Scientist: A phenylalanine in a loop is the only aromatic residue at this site on the Fe-S cluster protector protein from Nitrososphaerota. The binder is a helical minibinder of 74 residues.

The target sequence is: MIDCIKCKMSKESIEIMNFKGDLGVEIKESVCNECFLEWENDMQMKVMNEYRLDLSNKEHREFLIKKMREFFTLIETEL

The starting binder is: MSEEEIDRRVNRIKEEIIELLRTEGLAPDRLIREFQRRTREIFREVRRAGLMPHLRRVVIRAQMDIVLVWMSHQ

The two are predicted to dock like this:
Amino acid sequence: MIDCIKCKMSKESIEIMNFKGDLGVEIKESVCNECFLEWENDMQMKVMNEYRLDLSNKEHREFLIKKMREFFTLIETEL
Amino acid sequence: MSEEEIDRRVNRIKEEIIELLRTEGLAPDRLIREFQRRTREIFREVRRAGLMPHLRRVVIRAQMDIVLVWMSHQ
């Protein structure tokens, strides 16, 4: 159980995450499984379609990651 | 072609690309372009089957998985 920063509720942590690194740790520690799946199963595709993103392009990969951080409300972690 | 078959074929290609990441250390641009190259035939097969939305969703998820796995190896 973790206190999810997105939905503001205490819920199950993420069970399956294929990536690690600093961002992966930050998400796993801050975001519940339900909110992560909402991004993965729905919002990610909407962002890709709206902005016509192609992940072979570095700037597009960075943009998608930025949108993921915004969705999870992680924008201020750099401070 | 069924959604399950699409899932299996896309996942197999994703695993092949992740193996290239592990054995050859390719940059994400190369990994994603190779993934896109290997999935083109699936898109051709699915175009007339009415499963394009499912294929697009699965392919997008697989590409992001590849990127995130690459980031974890840094």
């Amino acid at each position: 159980m973790i206190d999810c920063i997105k939905c503001k509720m205490s819920k199950e942590s993420i069970e399956i995450m294929n990536f690690k690194g600093d961002l992966g740790v930050e998400i796993k520690e801050s975001v519940c499984n339900e909110c992560f799946l909402e991004w993965e199963n729905d919002m990610q595709m909407k962002v890709m379609n709206e902005y016509r993103l192609d992940l072979s392009n570095k700037e597009h990969r960075e943009f998608l990651i930025k949108k993921m951080r915004e969705f999870f409300t992680l924008i201020e972690t750099e401070l | 072609m069924s959604e399950e078959e699409i899932d299996r074929r896309v996942n197999r290609i994703k695993e092949e690309i992740i193996e290239l990441l592990r054995t050859e250390g390719l940059a994400p641009d190369r990994l994603i372009r190779e993934f896109q190259r290997r999935t083109r035939e699936i898109f051709r097969e699915v175009r007339r089957a009415g499963l394009m939305p499912h294929l697009r969703r699965v392919v997008i998820r697989a590409q992001m998985d590849i990127v995130l796995v690459w980031m974890s190896h840094q």

Colleague: Every structure and change in binding here is computed, not measured. The binder's third helix runs across the site, while its second meets the target around D54, L55, S56 and R61. Each variant is compared with the working design, meaning the best so far.

Scientist: Binder Q36 hydrogen-bonds to target D54, and binder I60, in the third helix, rests against target Q44, M45 and M48. What's the binding verdict on Q36R with I60T?

Colleague: Unfavorable: weaker predicted binding. The arginine makes a salt bridge with target D54, but the threonine loses Q44, and binder D29 loses its bridge to target R61. A small polar residue may suit the methionines poorly, though either replacement could be responsible.

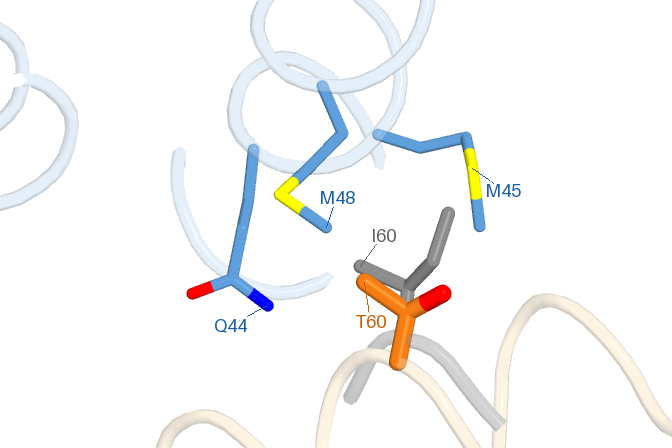
I60T beside target Q44, M45 and M48, with the old side chain gray, the new one orange and target residues blue. In every panel, a dashed line is a polar contact in that particular model; the discussion ignores those that don't recur across predictions.

Scientist: Binder V69, late in the third helix, touches target N18. Does V69E weaken or strengthen the association?

Colleague: It is predicted to do neither, so the start stays. The glutamate only grazes target K20, and a few contacts shift elsewhere. The valine's contact probably contributes little.

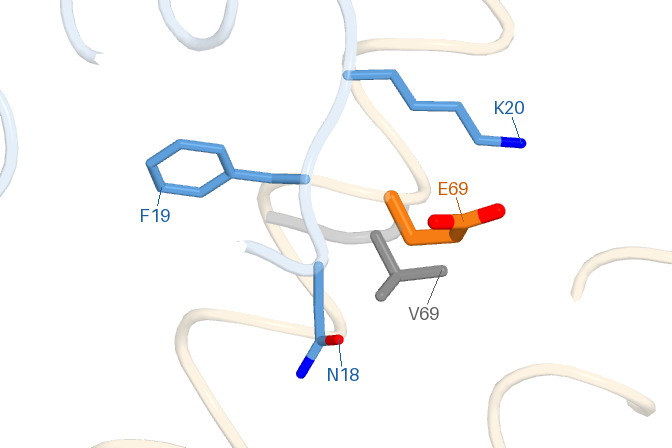
V69E near target N18, F19 and K20.

Scientist: Binder P28, in the second helix, touches target R61, and the binder's own R61 lies against target E40. How does P28A with R61K rank against the working design?

Colleague: The variant is predicted to bind more strongly, and both replacements carry forward. Each new residue keeps the same partner, while binder D65 loses a hydrogen bond to target N18. These contacts don't explain the gain.

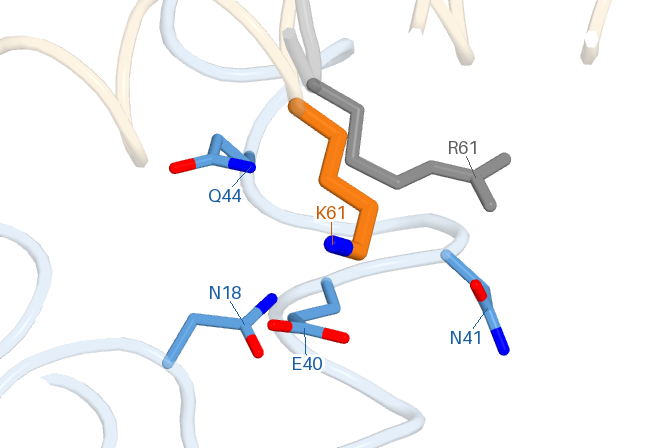
R61K with target N18, E40, N41 and Q44.

Scientist: Binder L68 rests on target F19, and binder V69 now just brushes target N18 and F19. What's the verdict on L68E with V69E?

Colleague: Very favorable: much stronger predicted binding, making this the working design. Binder E68 lies against target F19 and K20 and hydrogen-bonds to the backbone of K20 and G21, while binder E69 hardly reaches K20. A carboxylate can accept bonds from a loop's backbone NH groups, as leucine cannot. That may explain the gain, although this pair doesn't isolate it.

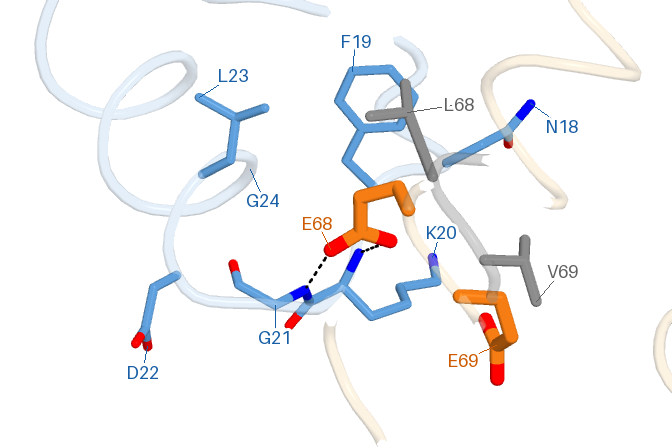
L68E and V69E along the target stretch from N18 to G24.

Scientist: Binder S72, near the end of the third helix, skims target G21. Does S72E weaken or strengthen binding?

Colleague: It greatly weakens predicted binding. The glutamate reaches target K20, but binder E68 loses its bond to target G21, and binder M64 and M71 leave target L64 and I65, respectively. Another acid here seems to unsettle the neighboring contacts.

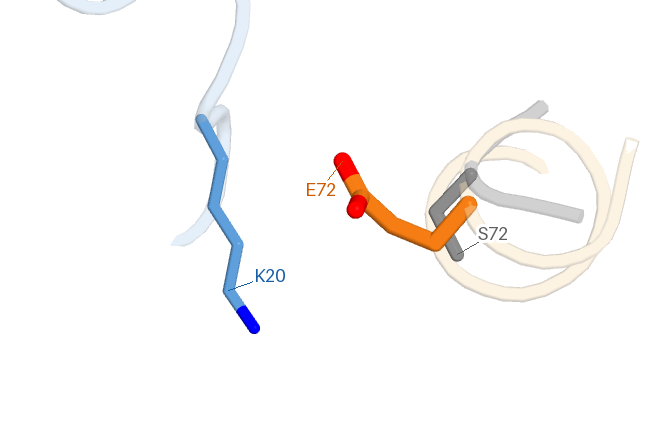
S72E beside target K20, with the old binder laid onto the new pose.

Scientist: Binder Q63 touches target L55, and binder E68 holds the target's F19 loop. Which binds more strongly, Q63E with E68L or the working design?

Colleague: The working design, by a wide predicted margin. The leucine keeps target F19 but makes no backbone bonds, the new glutamate scarcely meets L55, and binder M64 loses both those target residues. Lost hydrogen bonds and a charge beside a hydrophobic residue could each contribute.

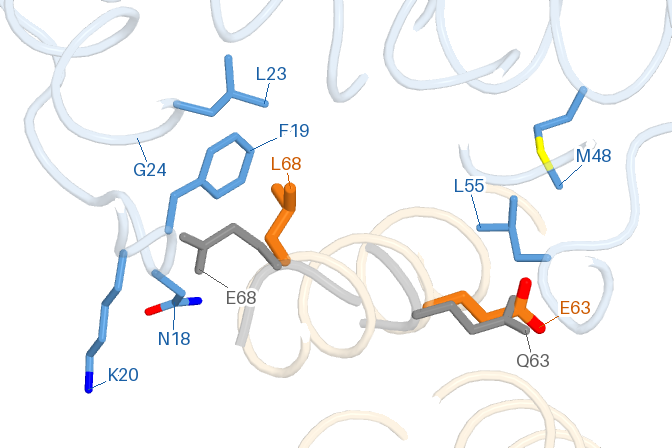
E68L and Q63E with target residues including F19, K20 and L55.

Scientist: What's the verdict on E68L alone, replacing just that loop-bound glutamate?

Colleague: Unfavorable: binding is expected to weaken. The leucine again touches target F19 without bonding to the backbone, which supports the idea that this loop wants a hydrogen-bond acceptor. The loss is smaller than for the pair, suggesting that Q63E carries its own cost.

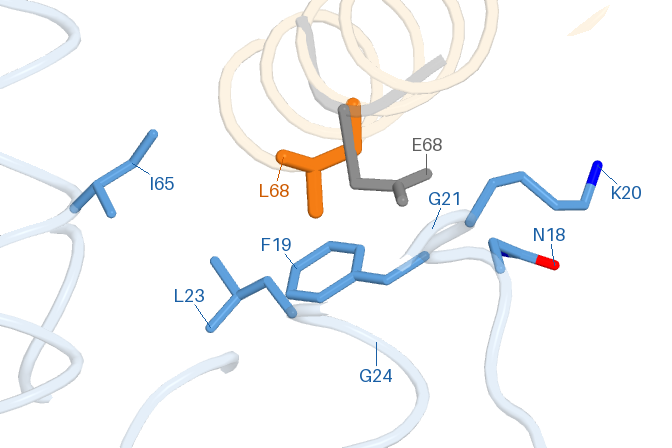
E68L with target residues including F19, K20 and G21.

Scientist: Binder Q36 bonds to target D54, and binder M71, in the third helix, sits against target I65. Does Q36R with M71I weaken or strengthen the association?

Colleague: It weakens it sharply in the prediction. The arginine again bridges to target D54, and binder D29 again loses its bridge to target R61, so one ion pair may simply displace another. The isoleucine meets target F19 instead of I65.

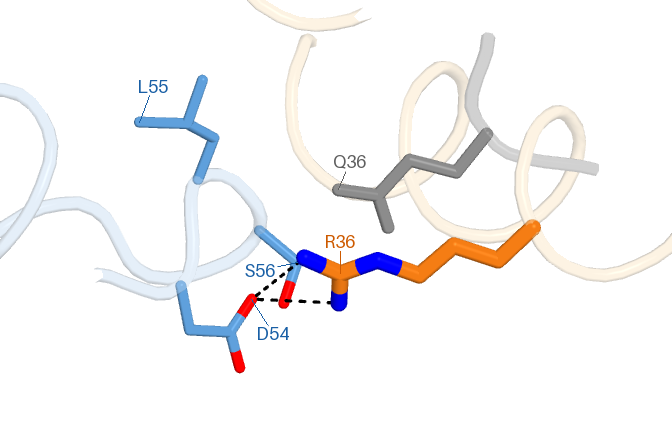
Q36R beside target D54, L55 and S56.

Scientist: Take M71I alone, at that contact with target I65. How does it rank against the working design?

Colleague: The working design is predicted to bind far more strongly. The isoleucine finds no stable partner, and binder E68 loses its bond to target G21, although salt bridges appear elsewhere. Methionine's longer, flexible chain probably reaches a hydrophobic surface that branched isoleucine cannot.

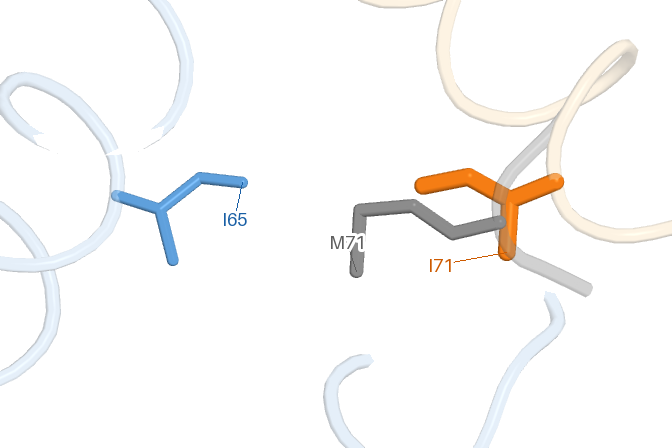
M71I next to target I65.

Scientist: Binder R56, in the third helix, hydrogen-bonds to target N49, and binder E68 to the backbone of target K20 and G21. What's the verdict on R56L with E68D?

Colleague: Very unfavorable: much weaker computed binding. The leucine trades the N49 bond for contact with target M45. The aspartate keeps the backbone bonds but no longer lies against K20, and binder M71 loses target I65. The shorter acid may pull the helix out of place, though the missing N49 bond could matter too.

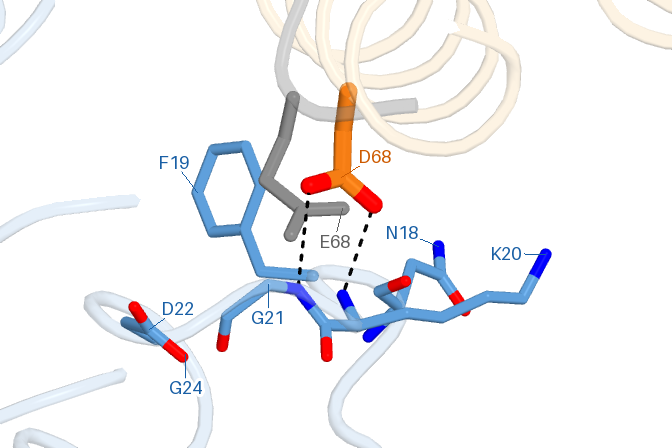
E68D with target residues including F19, K20 and G21.

Scientist: Midway along the third helix, binder K61 touches target E40, and binder D65 now hydrogen-bonds to target N18. Does K61A with D65A weaken or strengthen binding?

Colleague: It weakens predicted binding. Binder A61 still touches target E40, and binder A65 meets target F19, but the N18 bond is gone. The cost may come from that, or from removing a positive charge near E40.

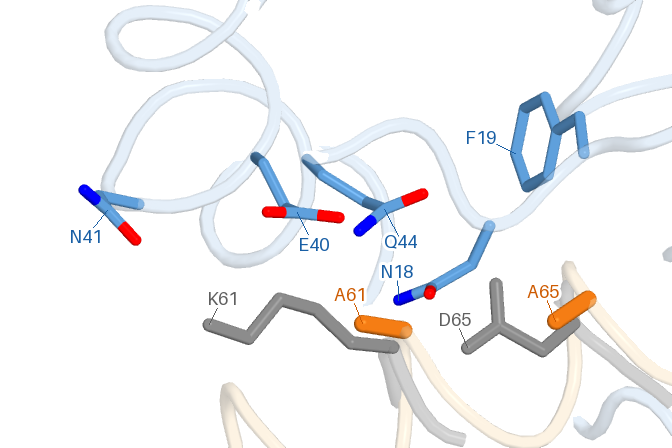
K61A and D65A with target N18, F19, E40, N41 and Q44.

Scientist: Binder I32, in the second helix, rests on target L55 and S56, and binder D65 has that bond to target N18. Where does I32R with D65M rank?

Colleague: Far below the working design in predicted binding. The binder's placement is too uncertain to read contacts from. Putting a charge against target L55 and removing a polar partner for N18 are possible causes, but only guesses.

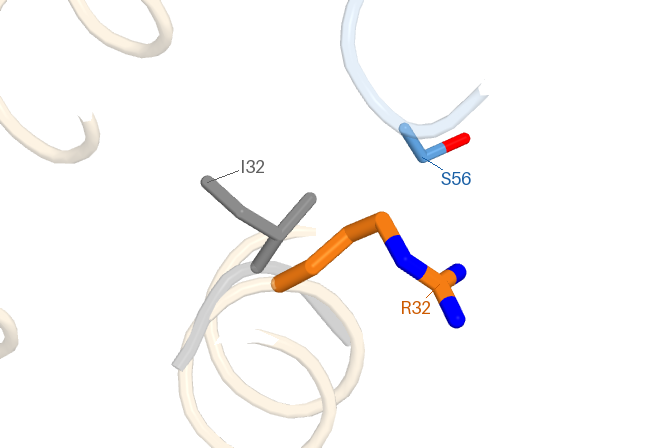
I32R near target S56, with the old binder laid onto the new pose.

Scientist: Binder R56 bonds to target N49, and binder I60 covers target Q44, M45 and M48. What's the verdict on R56Y with I60Q?

Colleague: Strongly unfavorable: far weaker modelled binding. The tyrosine makes no lasting contact, and the glutamine retains only target M48. The variant gives up both a hydrogen bond and hydrophobic coverage, and either could account for the drop.

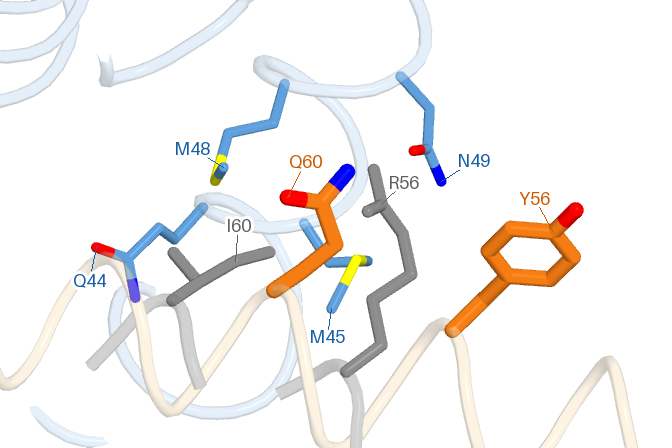
I60Q and R56Y facing target Q44, M45, M48 and N49.

Scientist: Binder K14, in the first helix, grazes target N18. Does K14E, together with I60M at that same methionine patch, weaken or strengthen the association?

Colleague: It is predicted to weaken it greatly. The glutamate has no settled partner, while the methionine keeps target M45 and M48 and exchanges Q44 for N49. Binder E68 also lies near the like charge of target E40. Hydrophobicity alone may be insufficient at binder position 60, but K14E clouds that inference.

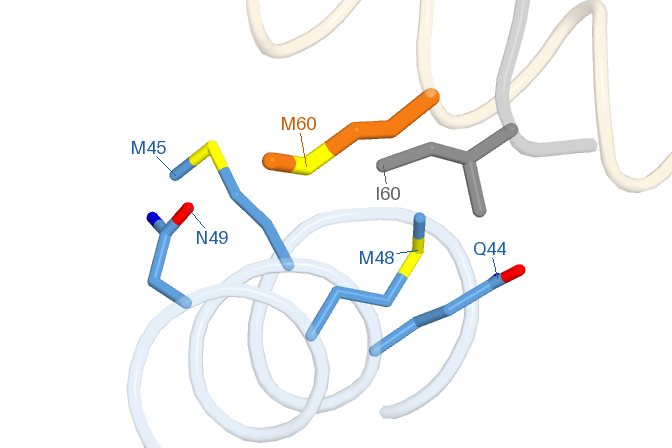
I60M with target Q44, M45, M48 and N49.

Scientist: How does R56K with E68D rank, replacing the binder's partners for target N49 and the F19 loop while keeping both charges?

Colleague: The working design is expected to bind much more strongly. The lysine touches target M45 without bonding to N49, and the aspartate bonds to the backbone of target K20 but not G21. As in the other E68D variant, binder M71 loses target I65. Reach and geometry apparently matter beyond charge.

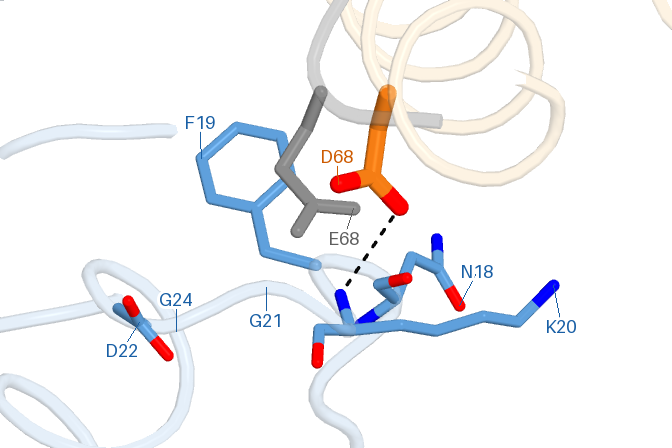
E68D beside target N18, F19, K20, G21, D22 and G24.

Scientist: Binder R33, in the second helix, brushes target S56, and binder I60 sits on target Q44, M45 and M48. What's the verdict on R33L with I60E?

Colleague: Very unfavorable: predicted binding falls steeply. The leucine settles against target S56, but the glutamate holds only M48, and binder M64 loses target F19. A charge against the methionines is a plausible cause, though it isn't tested alone.

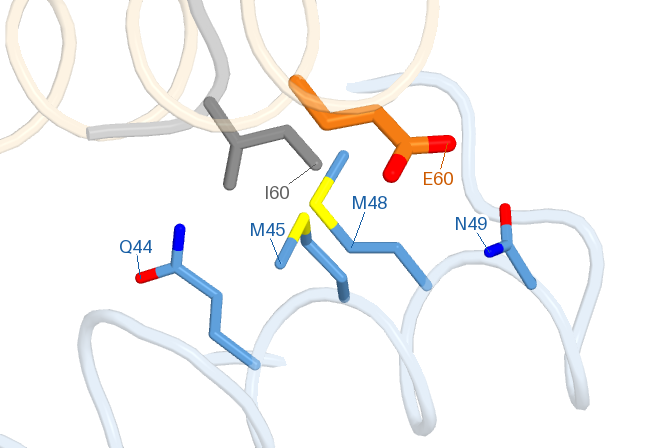
I60E facing target Q44, M45, M48 and N49.

Scientist: Binder A28 and E69 make only glancing contact with target R61 and K20, respectively. Does A28W with E69W weaken or strengthen binding?

Colleague: It weakens predicted binding severely, and no reliable arrangement of the complex emerges. The bulky rings may not fit at these edges, but there are no trustworthy contacts to confirm that.

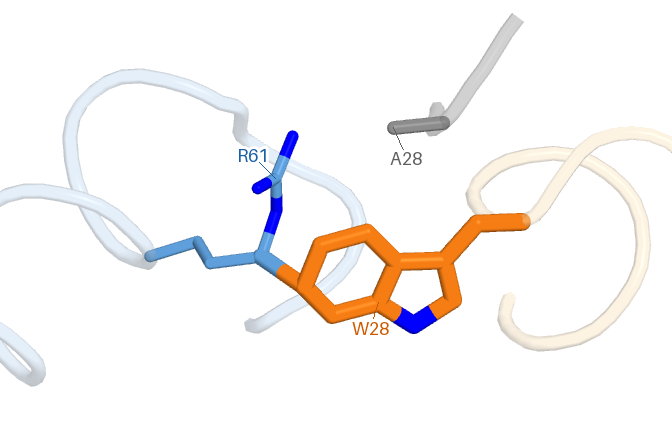
A28W near target R61.

Scientist: Binder R48 sits in a loop, with no consistent contact with the target. Which binds more strongly, R48S or the working design?

Colleague: The variant appears stronger in the prediction and becomes the working design. The serine has no stable partner either, and binder R57 loses contact with target M45. The contacts leave this improvement unexplained.

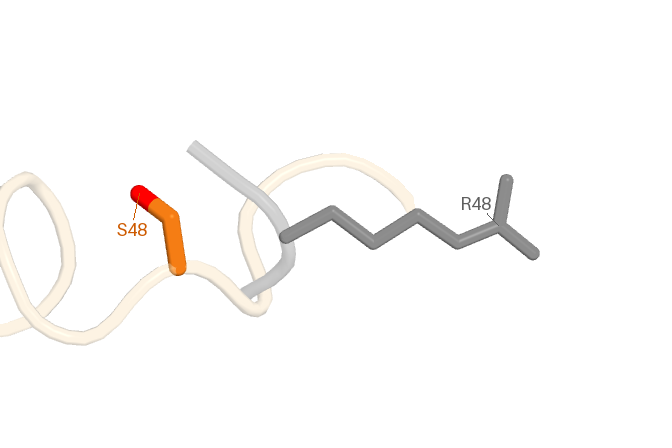
R48S, with no target residue close enough to be drawn.

Scientist: Binder I32 lies against target L55 and S56, and binder D65 touches and bonds to target N18. What's the verdict on I32V with D65S?

Colleague: Unfavorable: weaker predicted binding. The valine keeps both partners, and the serine bonds to the backbone of target N18 but no longer nestles against that residue. The smaller side chains may fill the interface less well, though their effects can't be separated.

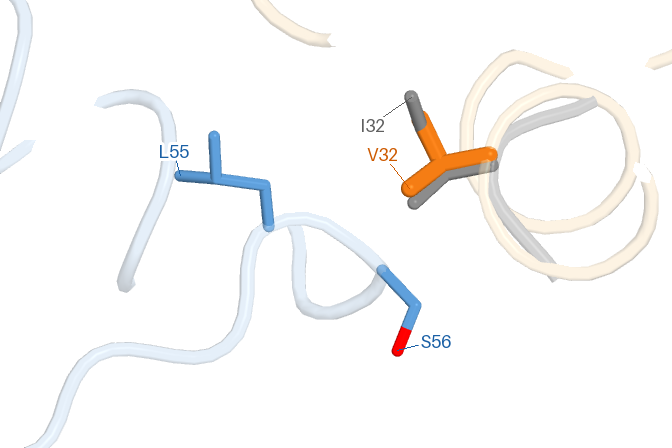
I32V beside target L55 and S56.

Scientist: Which design is best overall?

Colleague: The one carrying P28A, R48S, R61K, L68E and V69E. It is predicted to bind far more strongly than the start, and its interface is modelled with confidence.

Its sequence is: MSEEEIDRRVNRIKEEIIELLRTEGLAADRLIREFQRRTREIFREVRSAGLMPHLRRVVIKAQMDIVEEWMSHQ

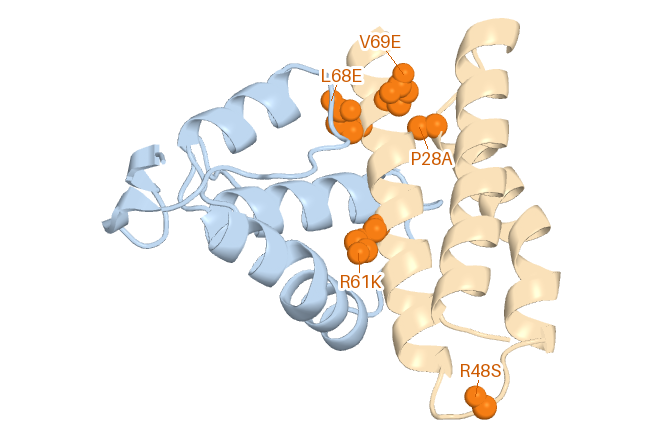
The whole final complex, with the target pale blue, the binder pale orange and side chains that differ from the start as orange spheres.

Scientist: So what does this target want from a binder?

Colleague: The predictions most clearly favor glutamate at binder position 68, bonding to the backbone of target K20 and G21, and methionine at 71, reaching target I65. Single replacements support both. They also favor serine over arginine at binder position 48, for no evident reason.

The rest is less certain, coming from paired replacements or contacts alone. The favored binder has a hydrophobic center, with I60 on target M45 and M48, I32 on target L55, and M64 among target F19, L55, L64 and I65. Around it, binder D29, Q36, R56 and D65 offer polar partners to target R61, D54, N49 and N18, respectively.

On the binder, the predictions argue against leucine at 68, isoleucine at 71 and glutamate at 72, and more tentatively against polar residues at 60, aspartate at 68, replacing R56, and tryptophans at 28 and 69. They favor keeping the hydrophobic fit and backbone bonds over gaining salt bridges at their expense.